# Side-chain changes in a minibinder against a 2Fe-2S ferredoxin-type protein

The target, a 2Fe-2S ferredoxin-type domain-containing protein or one domain of it: MQAKLKGAKTMKVINITYKFADGQPDQTHIAAEGESVLDVALNNDIKLQHNCGGVCGCSTCHIYVEAGMDDLPEISDKEEDFIDRAVDPRINSRLACQCVIQGNEDVVVTIPEQDFLGH

The starting minibinder, 94 residues long: SNYRRVLMAIMVELESGERLIVYIFEEVDDGKRRALFLIRGTKKRVRLDFNEFMSLKNQLSEEEKRDFVNMIIELLINGEEIDLRRVYEEVLAQ

Predicted starting complex, target first:
């Protein structure tokens, strides 16, 4: 069956740089406005736990925002509550699923270690 | 020096209601410069000669440029072979 376009819209884009606490080299990937930091990580095969599927129901997609925090949505009380239960929370802790790119500023994040039991 | 630089990102909506994001990159790989169209989150992509892509696009009006890009995207989504000269001529024939 042939797909036909109904419409098209140009999207703002930025770079997300992923730093890794486990020593992996940095990775930089393109993100379009409306994508979350989690979305872009998964689309580029970056390991990041996300037990709640991106709906802010757990603390497993925990990351540290090193730059670009102002271009991310304001942290909600619900997100803060889950971050308080994350391993090693910090002032710049966010849930990657809640970090929706707005397209005005590059973002740099650190992925914490993803296998605490085996490392 | 290999690199990939984003030229544009386009959200397309299909008549089915499905929405996709397509990245268009300038890509240099092993000395060859290409226009890379990539459907986000998939392995669907096509590499086209960059100079031909830009040369043909630059000859078009702004409306025709959009039609040119959209027709390439439609071919990519459908897994069809893409001939830039043929697409250019079809845009002009509309």
């Amino acid at each position: 069956m042939q797909a036909k376009l109904k419409g098209a819209k140009t999207m703002k884009v930025i770079n997300i740089t992923y730093k890794f606490a486990d020593g992996q080299p940095d990775q930089t990937h393109i993100a379009a406005e409306g994508e979350s930091v989690l979305d872009v990580a998964l689309n580029n095969d970056i390991k990041l736990q996300h037990n709640c599927g991106g709906v802010c129901g757990c603390s497993t997609c925990h990351i540290y925002v090193e730059a670009g925090m102002d271009d991310l949505p304001e942290i909600s009380d619900k997100e803060e509550d889950f971050i308080d239960r994350a391993v090693d929370p910090r002032i710049n802790s966010r849930l990657a699923c809640q970090c929706v790119i707005q397209g005005n500023e590059d973002v740099v994040v650190t992925i914490p270690e993803q296998d605490f039991l085996g490392h | 020096s290999n690199y990939r630089r984003v030229l544009m990102a386009i959200m397309v909506e299909l008549e089915s209601g499905e929405r996709l994001i397509v990245y268009i990159f300038e890509e240099v790989d092993d000395g060859k410069r290409r226009a890379l169209f990539l459907i986000r989150g998939t392995k669907k992509r096509v590499r086209l000669d960059f100079n031909e892509f830009m040369s043909l696009k630059n000859q078009l009006s702004e409306e025709e440029k959009r039609d040119f890009v959209n027709m390439i995207i439609e071919l990519l989504i459908n897994g069809e072979e893409i001939d830039l000269r043929r697409v250019y001529e079809e845009v002009l024939a509309q």

The site included the target's N-terminal stretch, Gln2 to Val13, and a patch around Ile30 and Glu35. The binder's first strand paired with that stretch through backbone hydrogen bonds, its second helix lay against target Gln2 to Leu5, and its Tyr23, Phe25 and Arg40 met the patch.

All structures and binding effects here were computed, not measured in a laboratory. Each design was built from the best so far, called the working design, and compared with it.

## Design 1: V12I and L14V

With V12I and L14V engineered in, the binder was predicted to be an essentially unchanged partner. On its first strand, Ile12 kept valine's packing against target Leu5 and also reached Ala8, while the shorter Val14 still met target Ala3. Both positions appeared to tolerate modest changes in aliphatic size. The starting sequence remained the working design.

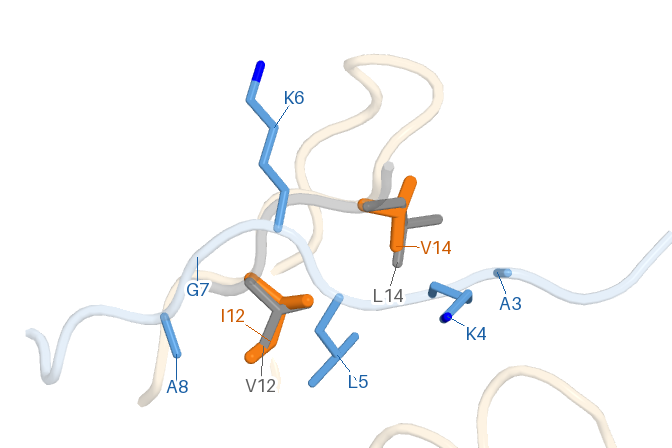
V12I and L14V beside target Ala3 to Ala8, with old side chains gray, new ones orange and target residues blue. In every panel, a dashed line is a polar contact in that particular model; the text follows the consensus of the predictions, so the two can differ.

## Design 2: A9N and E74M

For A9N with E74M, predicted binding deteriorated, and the pair was dropped. Binder Ala9 had paired its backbone with target Met11, while Glu74, on the second helix, had touched target Lys4 and Leu5 and hydrogen-bonded to the Leu5 backbone. The variant could not be placed reliably. Crowding by asparagine or loss of the polar Glu74 side chain could have been responsible.

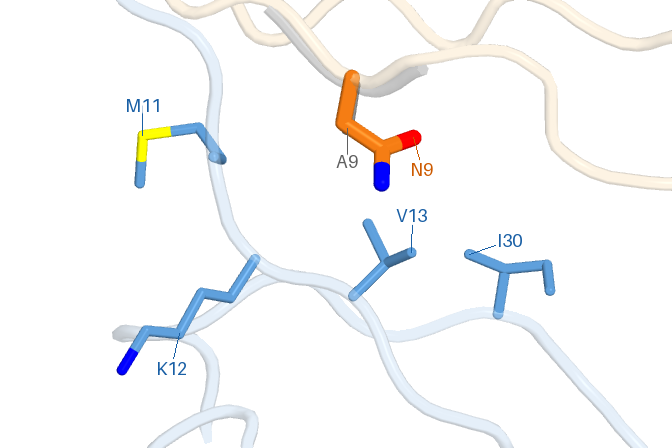
A9N laid onto the earlier design's pose, near target Met11, Lys12, Val13 and Ile30.

## Design 3: R45E and D67T

The computed verdict on R45E with D67T was improved binding, and both entered the working design. Neither position, on the fourth strand and second helix respectively, touched the target steadily before or after. Elsewhere, binder Tyr23 gained a hydrogen bond to the target's Ala32 backbone, and binder Arg40 gained packing against target Asn43. Any effect was presumably indirect.

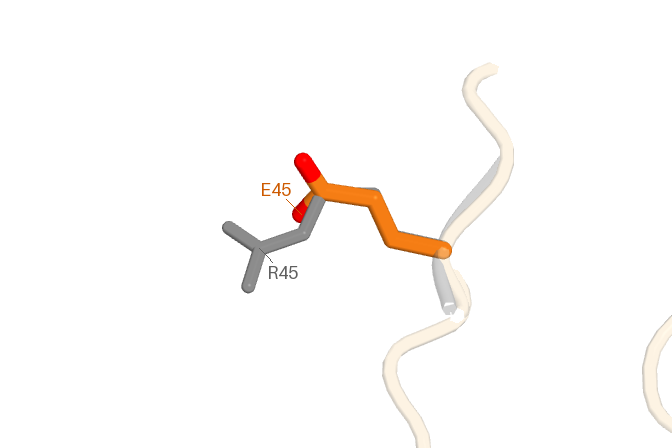
R45E, with no target residue near enough to draw.

## Design 4: V6W, V12Q and E80S

The variant carrying V6W, V12Q and E80S had sharply decreased predicted affinity and was discarded. Binder Val6 and Val12 had rested against target Ile30 and Leu5 respectively, while loop residue Glu80 only grazed target Gln2. No dependable bound structure emerged. Bulky tryptophan or polar glutamine may have disrupted the first strand's hydrophobic packing.

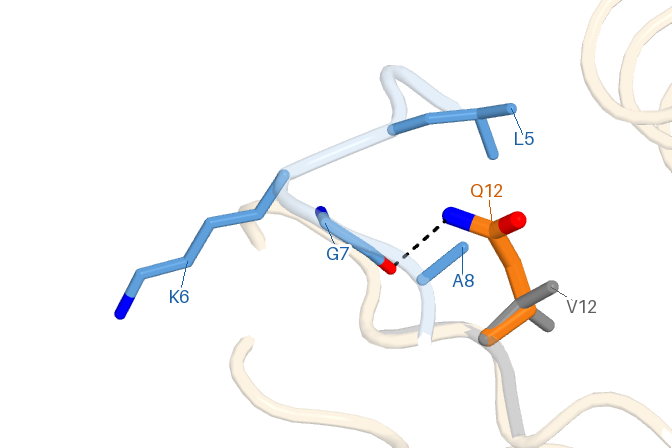
V12Q beside target Leu5, Lys6, Gly7 and Ala8.

## Design 5: E15D and E80Q

When E15D and E80Q were introduced, modelled binding was essentially unchanged, and neither was kept. Binder Asp15 retained glutamate's packing and backbone hydrogen bond with target Lys4, as might be expected of a bond that uses no side-chain atoms. Binder position 80 still only brushed target Gln2.

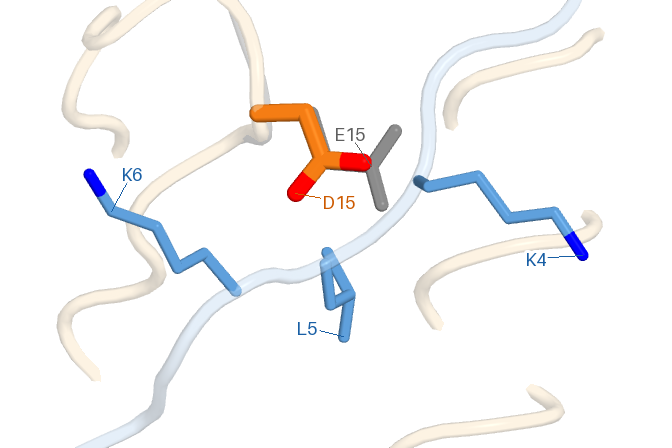
E15D beside target Lys4, Leu5 and Lys6.

## Design 6: A9S, G41H and N78W

A9S, G41H and N78W rendered the binder less sticky in the prediction and were set aside. Binder Ser9 kept the backbone bond to target Met11, and loop position 41 stayed in marginal contact with target Asn43. On the second helix, Trp78 preserved packing against target Gln2 and Ala3 and the bond to the Ala3 backbone, but lost asparagine's hydrogen bond to Gln2. That loss, or added bulk at any of the three positions, may have mattered.

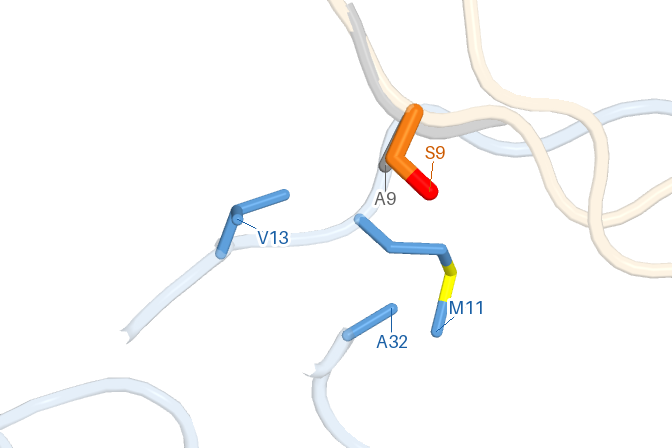
A9S near target Met11, Val13 and Ala32.

## Design 7: S1D, I21L and K32I

With S1D, I21L and K32I built in, the binder was predicted to be a tighter partner, and all three were carried forward. On the second strand, Ile21 had touched only target Glu35, whereas Leu21 reached Ala32 too. Leucine branches farther from the backbone and may have fitted this patch better. Binder positions 1 and 32 made no lasting target contact, though their contribution could not be excluded.

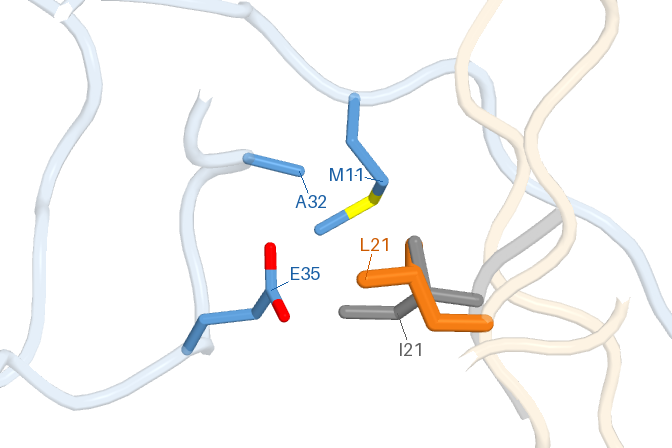
I21L near target Met11, Ala32 and Glu35.

## Design 8: I10P, M11D and E15Q

For I10P, M11D and E15Q, computed binding deteriorated severely, and the working design stood. Binder Ile10 had packed against target Ala8, and binder Met11 against the target's own Met11. The binder's Met11 and Glu15 had also made backbone bonds to target Lys9 and Lys4 respectively. The variant's placement was uncertain. Proline lacks an amide hydrogen and tends to distort strands, while aspartate put a charge at a hydrophobic contact, so either could have undone the pairing.

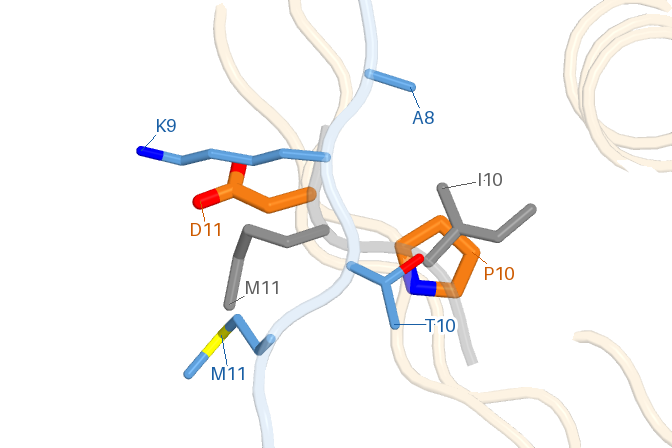
I10P and M11D beside target Ala8, Lys9, Thr10 and Met11.

## Design 9: Y23F and E81K

The verdict on Y23F with E81K was improved predicted binding, and both joined the working design. Removing the hydroxyl cost binder position 23 its hydrogen bonds to target Glu35 and the Ala32 backbone, but the ring still lay against Ile30 and Ala32. Those bonds may not have repaid the cost of stripping water from the hydroxyl. Binder position 81 had no steady target contact with either charge, and neither change was tested alone.

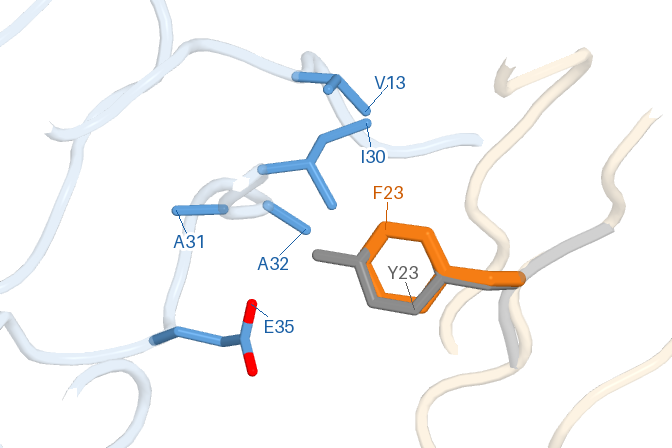
Y23F near target Val13, Ile30, Ala31, Ala32 and Glu35.

## Design 10: M8S, R40M and N78Q

The variant with M8S, R40M and N78Q had decreased computed affinity and was not retained. Neutral Met40 still touched target Asn43 but lost arginine's salt bridge and packing with Glu35, along with its bond to the Ile30 backbone. Binder Gln78 kept only packing against target Ala3, giving up the Ala3 backbone bond and the Gln2 contact. Binder Ile77 gained packing against Ala3, and position 8 still skimmed target Thr10. The lost polar interactions were the likeliest cause.

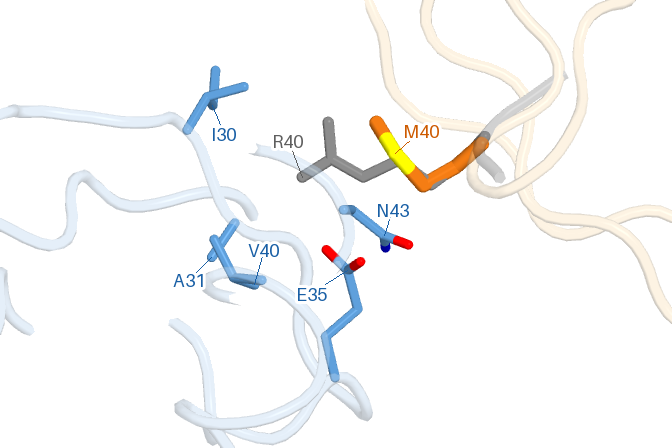
R40M near target Ile30, Glu35, Val40 and Asn43.

## Design 11: L38I, S61N and L75K

Introducing L38I, S61N and L75K left predicted binding about the same, and none was adopted. These positions, in the binder's third strand, a loop and the second helix, had no persistent target contact before or after, which probably explained their tolerance.

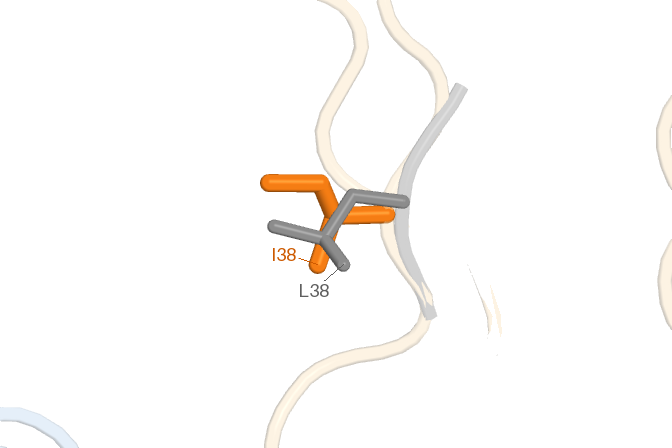
L38I, with no target residue within drawing range.

## Design 12: M11L and G41H

M11L and G41H made the modelled binder neither more nor less sticky, so the working design stood. Binder Leu11 preserved the backbone bond to target Lys9 and the packing against target Met11, suggesting that another hydrophobic side chain could serve. Binder His41 lightly touched target Glu35 as well as Asn43, while neighbouring Arg40 lost its packing against Glu35.

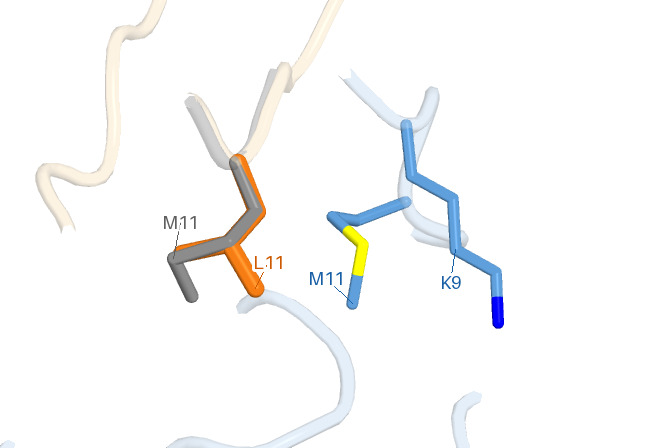
M11L beside target Lys9 and Met11.

## Design 13: E74F and I77M

With E74F and I77M in its second helix, the binder was expected to be a looser partner, and both were dropped. Phe74 packed against target Ala3 and Lys4 in place of Leu5, and its ring could not replace glutamate's bond to the Leu5 backbone. Binder Met77 settled against Leu5, which isoleucine had only grazed. Binder Glu15 lost its backbone bond to target Lys4, and Asn78 its bond to target Ala3 and packing against Gln2, suggesting a disturbed hold on the target's N-terminus.

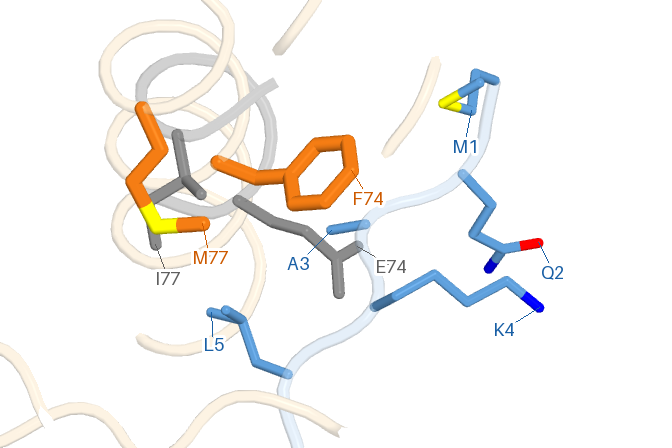
E74F and I77M beside target Met1 to Leu5.

## Design 14: A9Y and L21V

For A9Y with L21V, predicted binding deteriorated greatly, and the pair was discarded. Binder Ala9 had paired with target Met11, and Leu21 had covered target Ala32 and Glu35. The variant gave no trustworthy complex. Tyrosine may have been too large for the space, while the shorter valine may have sacrificed packing.

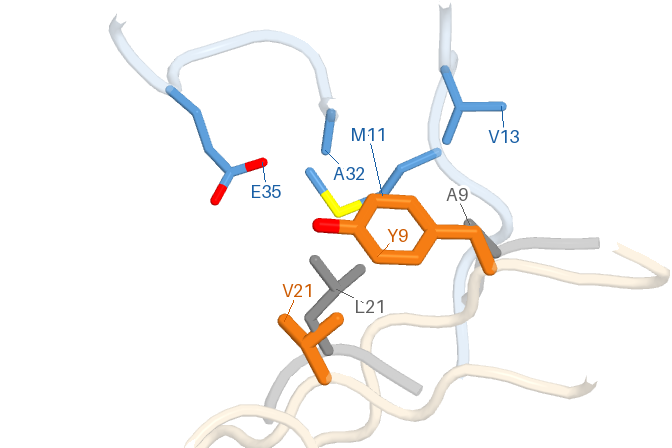
A9Y and L21V near target Met11, Val13, Ala32 and Glu35.

## Design 15: V12W and N78V

The computed verdict on V12W with N78V was worsened binding, and neither was kept. Binder Trp12 still met target Leu5, but Val78 left target Gln2 and Ala3 and merely brushed Met1. Binder Glu74 also lost its bond to the Leu5 backbone. New packing of binder Val6 against target Val13, and Ile77 against target Ala3, apparently did not make up for the missing hydrogen bonds.

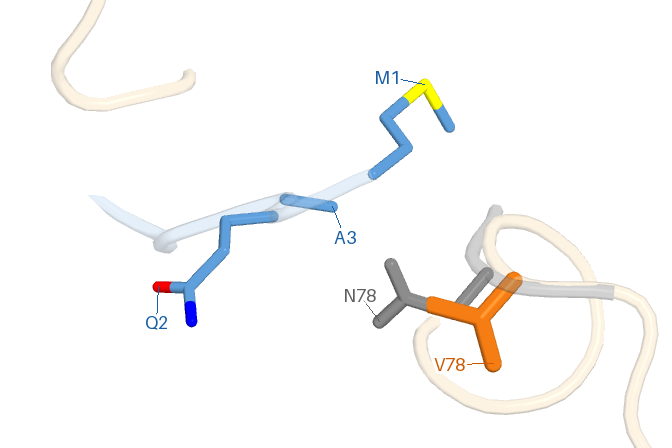
N78V beside target Met1, Gln2 and Ala3.

## Design 16: M8N and E13D

The variant with M8N and E13D roughly matched the working design in predicted affinity and did not replace it. Binder Asp13 kept the backbone bonds to target Lys6 and Gly7 and the packing against Lys6, but lost glutamate's salt bridge to that lysine. Binder position 8 still hardly touched target Thr10. Backbone pairing seemed to matter more here than the charge pair.

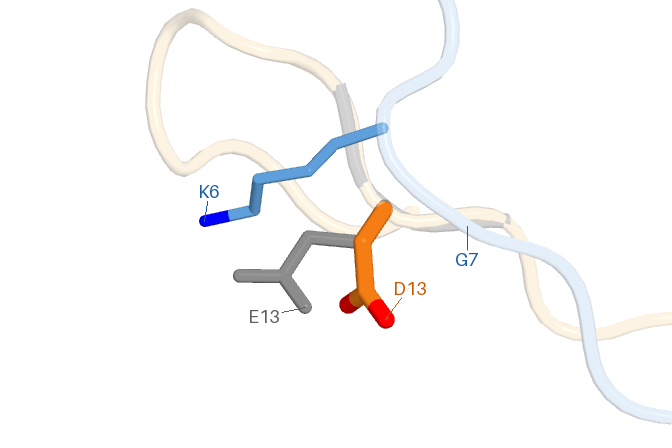
E13D beside target Lys6 and Gly7.

## The resulting binder and what the target favored

The best design overall came from design 9: DNYRRVLMAIMVELESGERLLVFIFEEVDDGIRRALFLIRGTKKEVRLDFNEFMSLKNQLSEEEKRTFVNMIIELLINGEKIDLRRVYEEVLAQ

It carried S1D, I21L, Y23F, K32I, R45E, D67T and E81K. It was predicted to bind far better than the start, with a confidently modelled interface.

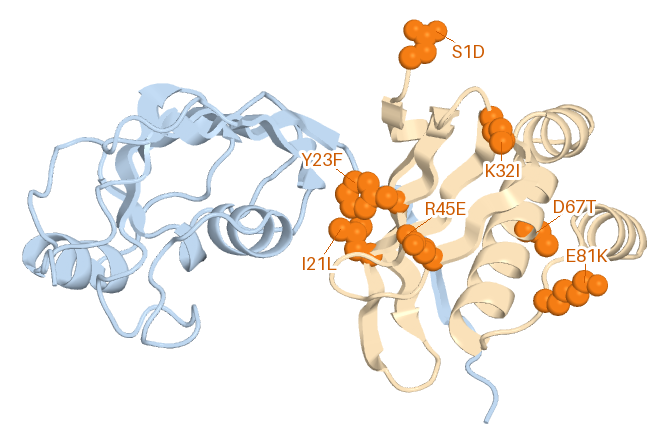
The whole final complex, with the target pale blue, the binder pale orange and side chains that differ from the start as orange spheres.

Because changes came in groups, preferences at single positions remained inferences. The predictions favored an intact first strand and adjoining loop, with binder positions 9, 11, 13 and 15 pairing along the target backbone from Met11 to Lys4. They favored small alanine at 9 and moderately sized hydrophobic side chains at 6, 11, 12 and 14, while either acidic residue served at 13 and 15.

Beside that strand, they favored binder Leu21 and Phe23 over the target's Ile30, Ala32 and Glu35, with binder Arg40 supplying a positive charge for Glu35. On the second helix, they favored polar Glu74 and Asn78, bonded to the target backbone at Leu5 and Ala3. The changes to avoid, by these predictions, were enlarging binder Ala9, placing proline in the pairing strand, putting polar or very bulky groups at its hydrophobic contacts, and replacing Arg40, Glu74 or Asn78.